# Reading a minibinder interface, swap by swap

The target is a Bacillales protein annotated as containing a cyanophage baseplate Pam3 plug gp18 domain, and the sequence here may cover just one domain. Its binding site spans several strands and neighbouring loops, mixing aromatic, polar and charged side chains.

Target sequence: MHIEIIKEEIPYRFEMELAKELFTFEVHYNKRYDFFTIGIEKDGQVIVVGEKVVLDSPLFYALNDKRLPKVTITPKDNSGSETRITFENLGETVLLEIGGLL

The binder is a helical miniprotein of 85 residues.

Starting binder: MKGYTYEELKGLLKAFKELKKLLKKKDLKAAQKLVNDDLGSYQYDIYRIFKSGKASEEEIKIALKNADKFIKEIKKLIKEKEKKQ

Computed backbone of the complex, before any changes:
Amino acid sequence: MHIEIIKEEIPYRFEMELAKELFTFEVHYNKRYDFFTIGIEKDGQVIVVGEKVVLDSPLFYALNDKRLPKVTITPKDNSGSETRITFENLGETVLLEIGGLL
Amino acid sequence: MKGYTYEELKGLLKAFKELKKLLKKKDLKAAQKLVNDDLGSYQYDIYRIFKSGKASEEEIKIALKNADKFIKEIKKLIKEKEKKQ
């Protein structure tokens, strides 16, 4: 299971239910350095802003905020050959994979 | 702000400082372009304000406050990376 990013619509917001809780995500792209960021809100409250999406690095990892999703979200390369996330490979060889309950 | 490089942080710091200047001058078209081009990691509230190409005085005040908050965080991270050098 993964989160689908519609690159042509960035920046945009979408809602998603994770472990029976509803979250709002916001996706941005930094053209100067070619990277994506994700913001997350719950119940109208901003929890995280500008979380850089980094290959093999779980989003919001080590943040000690109980409002965060109770699942892991990790950008994973499914090709075996990518070294970083780029505009071209996100949604293609690199997917935001949803893991188990935390 | 994990995973940001030193150069990315310095670039973001410069961009947020420029955003503040543009907001104080009420140059909202330039602010919108700067947010879209250089502050893709910036808070959604700033983007929402400039999506329409207009902003109230209260919206500009909020954007300035948010920019100040982010500048403080970026400066802290830059200092941490400089200590490791």
């Amino acid at each position: 299971m993964h989160i689908e990013i519609i690159k042509e619509e960035i920046p945009y917001r979408f809602e998603m239910e994770l472990a029976k809780e509803l979250f709002t995500f916001e996706v941005h792209y930094n053209k100067r350095y070619d990277f994506f960021t994700i913001g997350i809100e719950k119940d109208g409250q901003v929890i995280v802003v500008g979380e850089k999406v980094v290959l093999d690095s779980p989003l919001f990892y080590a943040l000690n905020d109980k409002r965060l999703p109770k699942v892991t979200i990790t950008p994973k390369d499914n090709s075996g050959s990518e070294t970083r996330i780029t505009f071209e490979n996100l949604g293609e060889t690199v997917l935001l994979e949803i893991g188990g309950l935390l | 702000m994990k995973g940001y490089t030193y150069e990315e942080l310095k670039g973001l710091l410069k961009a947020f400082k420029e955003l503040k200047k543009l907001l104080k001058k009420k140059d909202l078209k330039a602010a919108q372009k700067l947010v879209n081009d250089d502050l893709g990691s910036y808070q959604y509230d700033i983007y929402r304000i400039f999506k329409s190409g207009k902003a109230s005085e209260e919206e500009i005040k909020i954007a300035l406050k948010n920019a100040d908050k982010f500048i403080k965080e970026i400066k802290k991270l830059i200092k941490e990376k400089e200590k490791k050098q």

All structures and binding outcomes here are computed, not measured. Each trial is compared with the parent sequence, meaning the best design up to that point.

## Trial 1: K2V

How does binding shift, if at all, with K2V?

Result: Predicted binding barely moves, so the parent sequence stays.

In the binder's opening loop, Lys2 forms a salt bridge with target Glu51 and hydrogen bonds to target Ser57 and the Pro58 backbone. Valine gives these up and rests against target Tyr61, while binder Tyr42 gains contact with target Gly50. Nonpolar contact may compensate for the lost polar bonds.

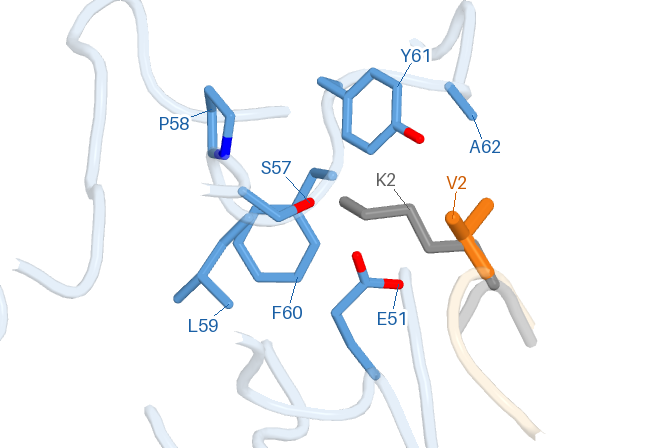
K2V near target Glu51, Ser57, Pro58 and Tyr61, with the old side chain gray, the new one orange and target residues blue. Throughout, dashed lines are the polar contacts of just the one model drawn; some don't hold up in repeat predictions, and the text doesn't count them.

## Trial 2: Y44R

How does Y44R alter the interaction with the target?

Result: The modelled interaction is about the same, and the swap is not kept.

Tyr44, in the binder's third helix, lies against target Arg13 and Glu26. Arginine loses that packing and brings a positive charge near target Arg13. Binder Gly40 and Ser41 also lose contacts with target His28 and Thr37. These losses do not explain the level outcome.

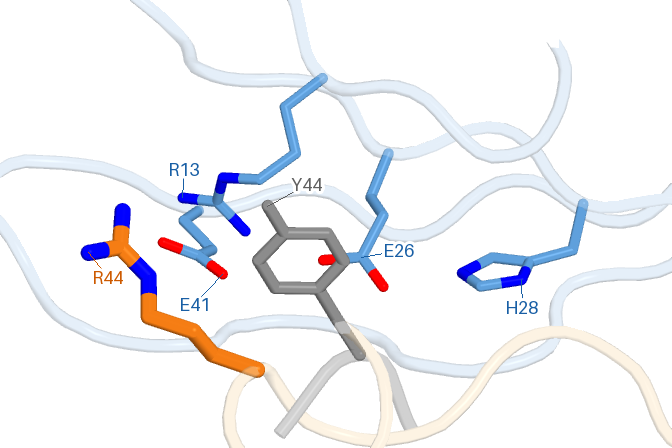
Y44R with target Arg13, Glu26 and His28.

## Trial 3: E8S

If E8S were made, would binding suffer or not?

Result: Predicted binding suffers severely, and the swap is dropped.

Glu8, in the binder's first helix, nestles against target Tyr33 and Phe35 and pairs with target Lys52. With serine, no reliable bound arrangement emerges. Serine is short and neutral, so the missing salt bridge is a plausible cause.

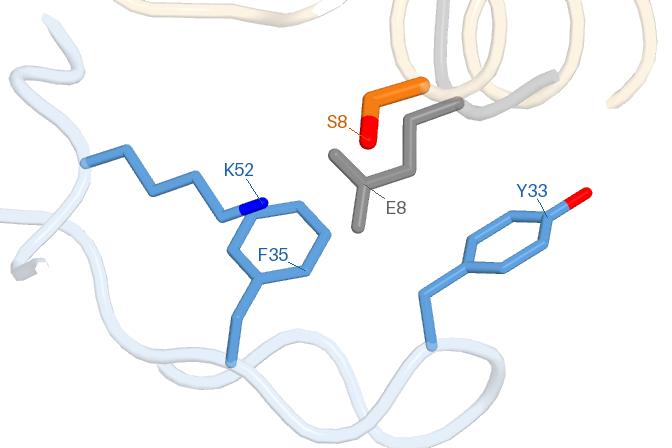
E8S with target Tyr33, Phe35 and Lys52.

## Trial 4: Y42N

Should Y42N go into the next round of design?

Result: It is optional, since predicted binding seems unaffected. The parent sequence stays.

Tyr42, in the binder's second helix, only grazes target Val49, whereas asparagine sits against target Phe35. Binder Ser41 trades target Thr37 for His28, and binder Gly40 loses its hydrogen bond to that histidine. The large ring appears dispensable here.

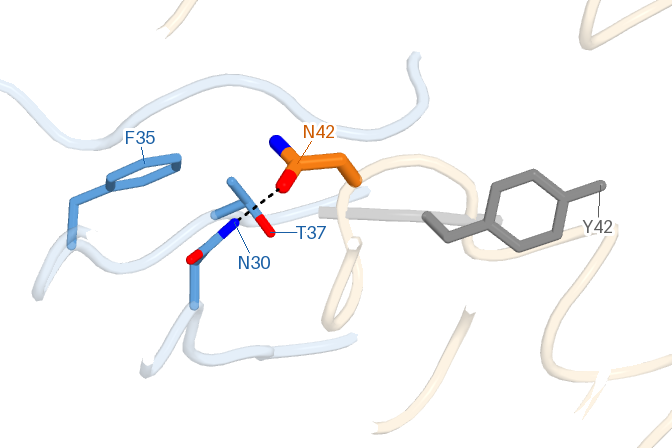
Y42N with target Asn30, Phe35 and Thr37.

## Trial 5: E8H

Does E8H damage the interface, help it or leave it alone?

Result: It damages the predicted interface badly and is discarded.

Histidine could in principle stack against target Tyr33 or Phe35, but it lacks the negative charge that binder Glu8 offers target Lys52. The complex cannot be modelled with confidence, suggesting that a ring is no substitute for the acid.

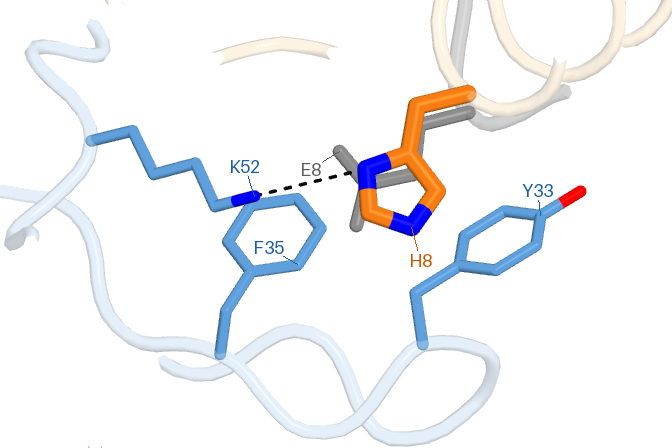
E8H with target Tyr33, Phe35 and Lys52.

## Trial 6: E8K+L12K

Does E8K+L12K gain or lose affinity relative to the parent sequence?

Result: It loses a great deal of predicted affinity, and neither swap is kept.

Binder Lys8 replaces the partner of target Lys52 with a like charge. Binder Leu12, which only brushes target Asn30, becomes another positive residue. The variant has no dependable placement. Repulsion is plausible, but the two swaps cannot be judged separately.

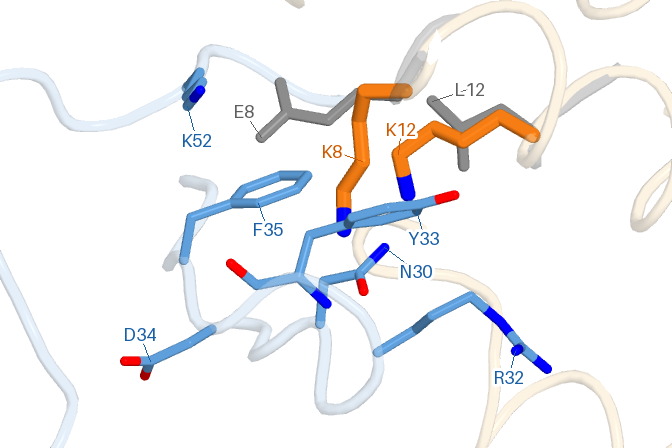
E8K+L12K laid onto the earlier design's pose, with target Asn30, Arg32, Tyr33, Phe35 and Lys52.

## Trial 7: G3Y+E8G

Which way, if any, does binding move with G3Y+E8G?

Result: Predicted binding drops sharply, so the parent sequence stays.

The backbone of binder Gly3 hydrogen bonds to target Lys52, and tyrosine adds bulk to that loop. Glycine at binder position 8 removes the acid and may loosen the helix. No convincing complex forms. Losing the acid could be enough, leaving the effect of G3Y unknown.

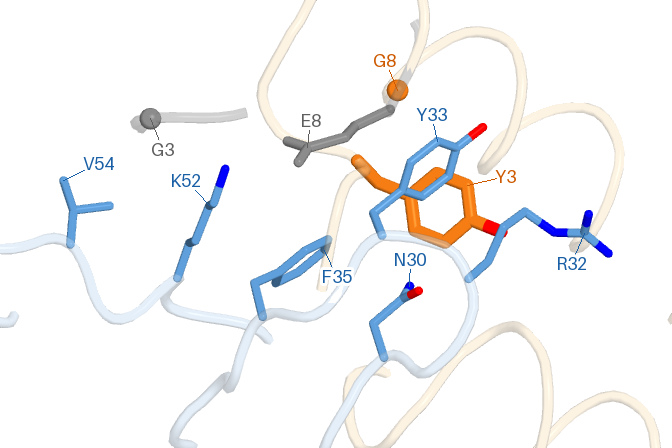
G3Y+E8G laid onto the earlier design's pose, with target Tyr33, Phe35, Lys52 and Val54.

## Trial 8: D38V

What does D38V do to the interaction?

Result: The predicted interaction is enhanced, and this variant becomes the parent sequence.

Asp38, in the binder's second helix, forms a salt bridge with target Arg32 and a backbone hydrogen bond to target Asn30. Valine instead leans on the arginine. Binder Asp37 gains packing and a backbone-to-backbone bond with target Lys31, and binder Ser41 hydrogen bonds to target Thr37. A closer fit along this loop seems worth more than the original charge pair.

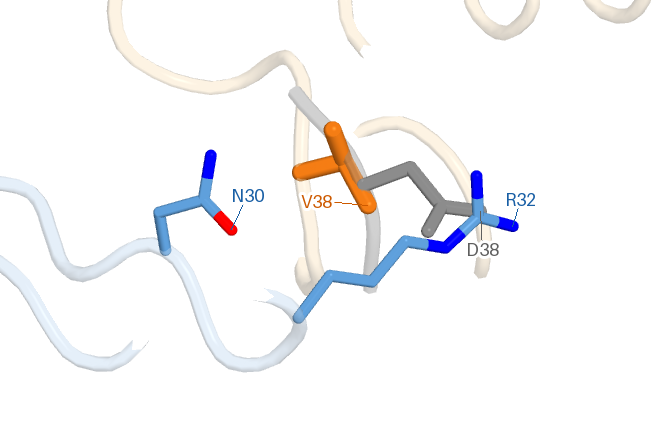
D38V with target Asn30 and Arg32.

## Trial 9: G40S

Would binding suffer or not if G40S were made?

Result: Predicted binding improves, and Ser40 joins Val38 in the parent sequence.

Binder position 40 keeps its backbone hydrogen bond to target His28. Neighbouring Ser41 now touches and hydrogen bonds to target Asn30, and bonds to target Thr37 through its backbone instead of its side chain. Binder Tyr42 and Tyr44 lose contact with target Gly50 and Arg13, respectively. Serine is less flexible than glycine and may steady this stretch.

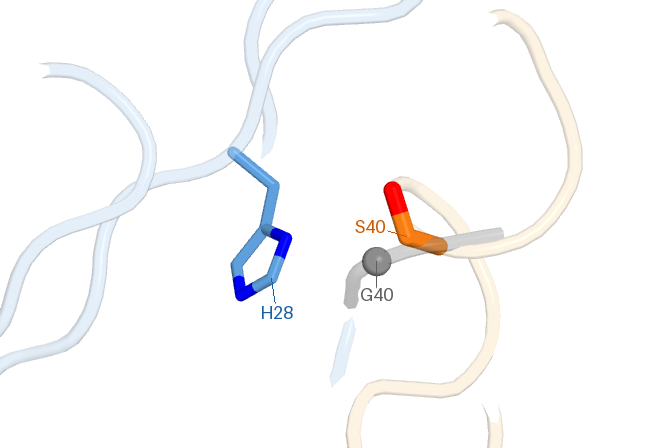
G40S with target His28.

## Trial 10: D37E+S41I

Does D37E+S41I belong in the next round?

Result: No, it greatly undermines predicted binding.

Binder Asp37 holds target Lys31 through packing, a salt bridge and a backbone bond, while the longer glutamate hardly reaches it. Binder Ile41 presses against target Thr37 but loses serine's hydrogen bonds. Binder Tyr44 also loses its bonds to target Thr37 and Ile38. The larger side chains may displace this region, though neither can be blamed alone.

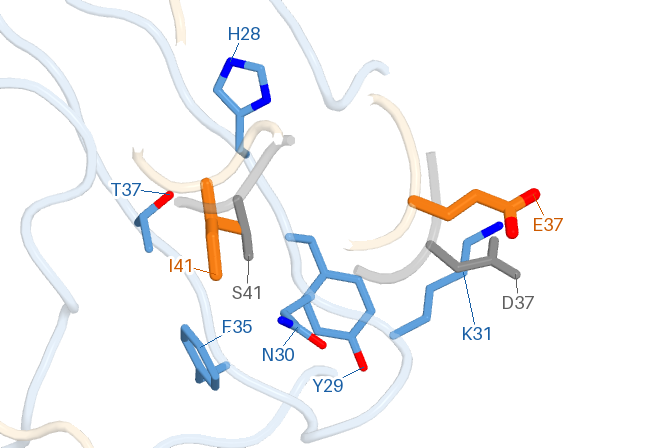
D37E+S41I with target Asn30, Lys31, Phe35 and Thr37.

## Trial 11: E8D+Q43D

Does E8D+Q43D harm the interface, benefit it or neither?

Result: It is predicted to benefit binding, and both swaps enter the parent sequence.

Binder Asp8 keeps the salt bridge to target Lys52 and contact with target Phe35, but leaves target Tyr33. In a binder loop, Gln43 skims target Val49, and its replacement has no consistent partner. Binder Glu18 gains a salt bridge to target Arg32, while binder Ser41 loses its bond to target Asn30. This trial alone cannot divide the credit.

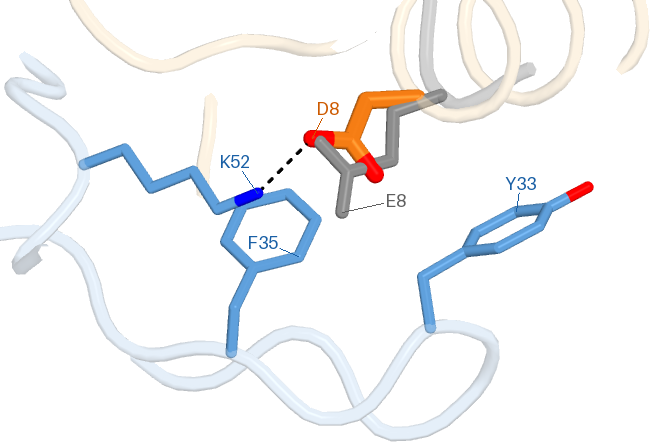
E8D with target Tyr33, Phe35 and Lys52.

## Trial 12: S41G

Does S41G gain or lose affinity against the parent sequence?

Result: It loses much of its predicted affinity and is set aside.

Binder Ser41 sits against target Asn30 and bonds through its backbone to target Thr37. Glycine bonds to the backbone of target Gly50 instead. Binder Ser40 and Tyr42 pick up contacts, but binder Asp8 leaves target Phe35 and binder Tyr44 loses its bonds to target Thr37. Serine may keep the surrounding interface aligned.

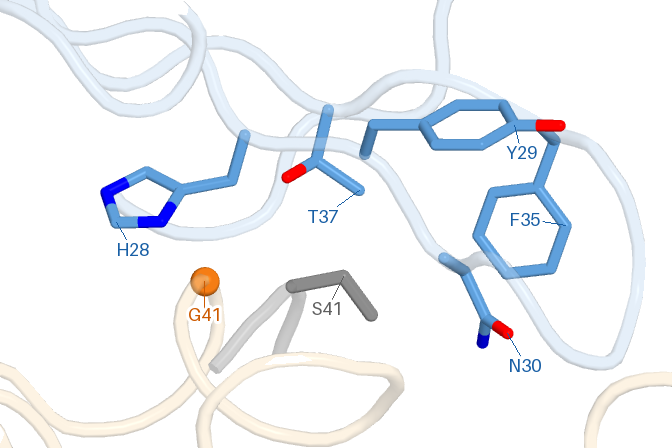
S41G with target His28, Asn30, Phe35 and Thr37.

## Trial 13: S41M

How, if at all, does binding shift with S41M?

Result: Predicted binding shifts far downward, and the parent sequence stays.

Methionine puts a long, nonpolar side chain where binder Ser41 meets target Asn30 and Thr37, and no trustworthy binding mode is found. Since glycine also fares poorly, the position seems to need a side chain, but a small, polar one.

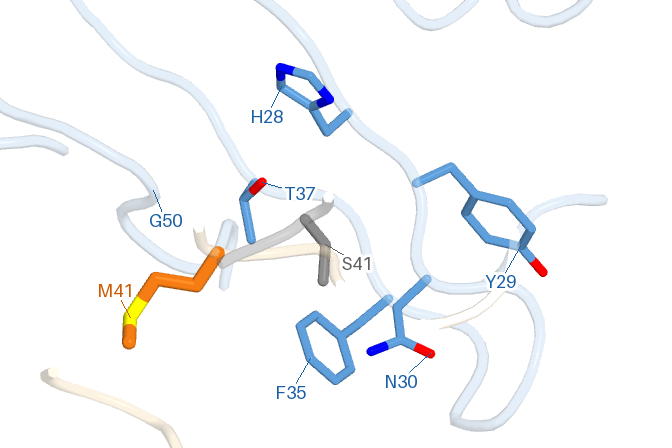
S41M with target Asn30, Phe35, Thr37 and Gly50.

## Trial 14: S41G+Y42F

How does S41G+Y42F change the interaction?

Result: The predicted interaction is greatly diminished, and both swaps are dropped.

Binder position 41 again loses the side chain that meets target Asn30. Binder Tyr42, only lightly touching target Val49 and Gly50, loses its hydroxyl. The binder's placement becomes uncertain. S41G is very costly alone, and phenylalanine does not rescue it.

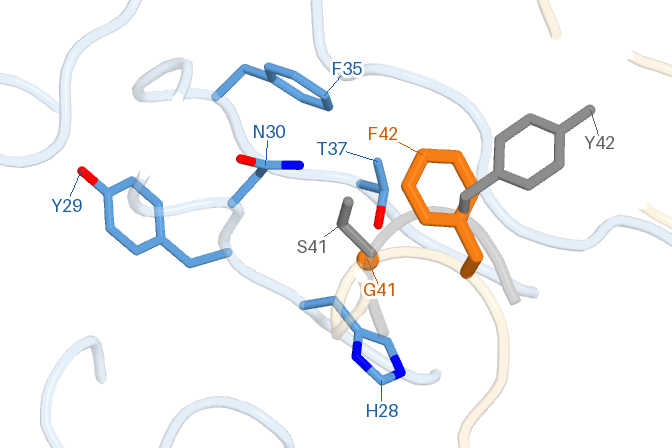
S41G+Y42F with target His28, Asn30, Phe35 and Thr37.

## Trial 15: D8E+D37E

With D8E+D37E, would binding suffer or not?

Result: Predicted binding suffers, so the parent sequence stays.

Both binder acids grow by one carbon. Glu8 regains target Tyr33 while keeping target Phe35 and Lys52. Glu37 retains the backbone bond to target Lys31 but loses the packing and salt bridge. Binder Ser41 recovers its bond to target Asn30, and binder Glu18 parts from target Arg32. Reach seems to matter even when charge is conserved.

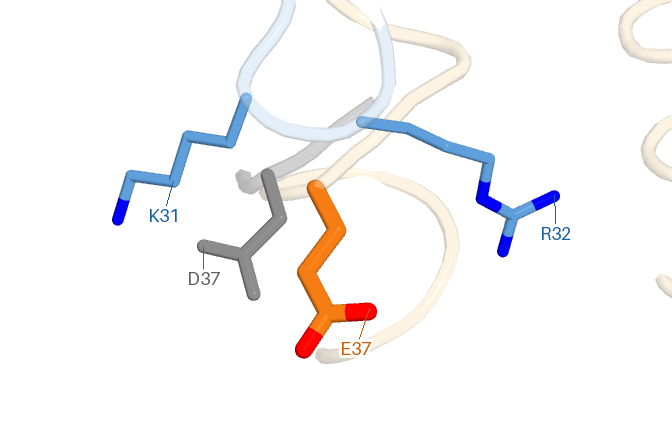
D37E with target Lys31 and Arg32.

## Trial 16: D8E

Should D8E alone be taken forward?

Result: No, it weakens predicted binding.

Binder Glu8 again adds target Tyr33 to its contacts, and binder Val38 and Ser40 gain bonds to target Asn30 and His28. However, binder Tyr44 loses its hold on target Ile38 and the Thr37 backbone. The shorter acid may seat the whole binder better. This reversal supports a role for Asp8 in trial 11 and leaves the cost of D37E unresolved.

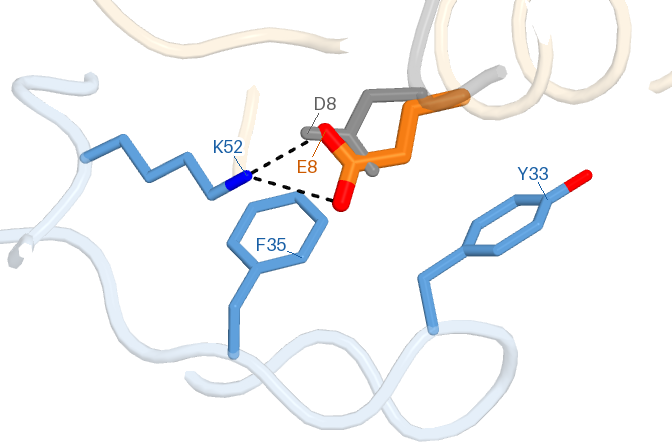
D8E with target Tyr33, Phe35 and Lys52.

## Trial 17: Y47L

Does Y47L hurt the interface, help it or neither?

Result: It is predicted to hurt binding greatly and is not kept.

Tyr47, in the binder's third helix, lies against target Pro11 and His28, whereas leucine scarcely meets the histidine. Binder Ser40 gains a bond to target His28, but binder Tyr44 loses its bonds to target Thr37 and Ile38. A broad aromatic face probably suits these two rings better than a branched side chain.

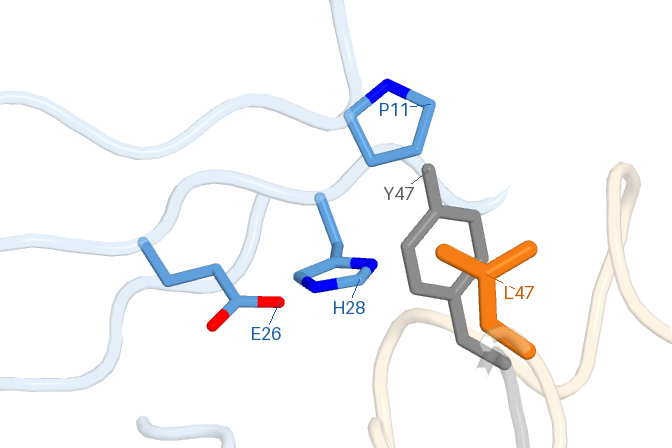
Y47L with target Pro11, Glu26 and His28.

## Trial 18: A15I

Compared with the parent sequence, does A15I gain or lose affinity?

Result: Predicted affinity falls steeply, and the swap is discarded.

Ala15, in the binder's first helix, makes only glancing contact with target Arg32. Isoleucine yields no credible complex. It may crowd the target loop or disturb the binder's own packing, but the contacts do not settle which.

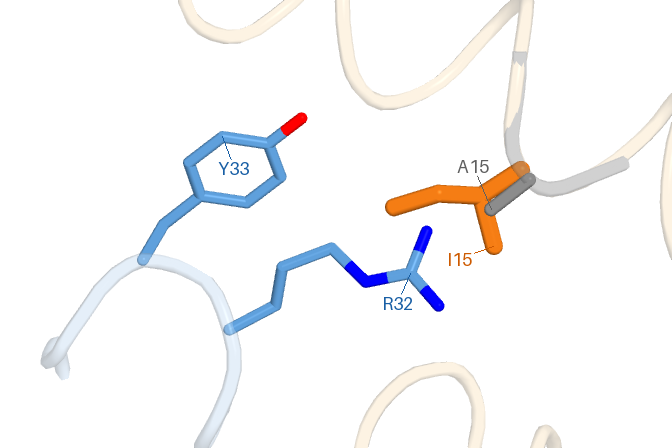
A15I with target Arg32 and Tyr33.

## Trial 19: N36E+S41G

What shift in binding, if any, comes with N36E+S41G?

Result: Predicted binding shifts strongly downward, and the parent sequence stays.

Binder Asn36, at the fringe of target Tyr29, becomes an acid, while binder Ser41 loses its side chain beside target Asn30. The variant cannot be placed reliably. S41G could account for this, so little is learned about N36E.

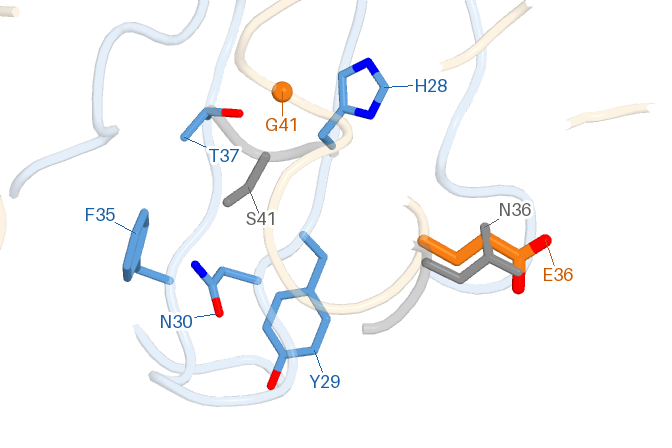
N36E+S41G with target Tyr29, Asn30, Phe35 and Thr37.

## What this target wants from a binder

The best design comes from trial 11 and carries E8D+D38V+G40S+Q43D. Its predicted binding is far better than the starting binder's, and its interface is modelled with confidence.

Final binder: MKGYTYEDLKGLLKAFKELKKLLKKKDLKAAQKLVNDVLSSYDYDIYRIFKSGKASEEEIKIALKNADKFIKEIKKLIKEKEKKQ

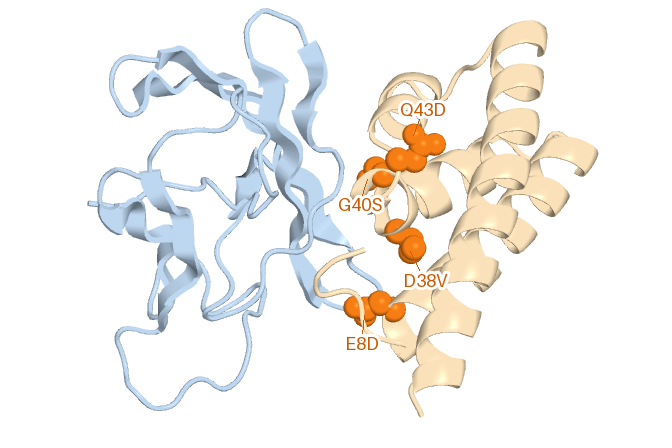
The whole final complex, with the target pale blue, the binder pale orange and side chains that differ from the start as orange spheres.

The predictions favor an acid at binder position 8, preferably aspartate, beside target Lys52 and Phe35. Binder Gly3 and Tyr4 also hold this patch. Around target His28 to Arg32, they favor valine at binder position 38 and serines at 40 and 41, with binder Asp37 and Glu18 pairing with target Lys31 and Arg32.

In the third helix, they favor binder Tyr47 against target Pro11 and His28. Binder Tyr44 bonds to the target strand from Thr37 to Gly39, and several weaker variants lose some of those bonds, although arginine is tolerated there in the starting binder. Binder positions 2 and 42 also accept the single swaps tried in that starting design.

The predictions argue against removing the acid at binder position 8, putting glycine or a bulky residue at 41, enlarging Ala15 to isoleucine, or trading the ring at 47 for leucine.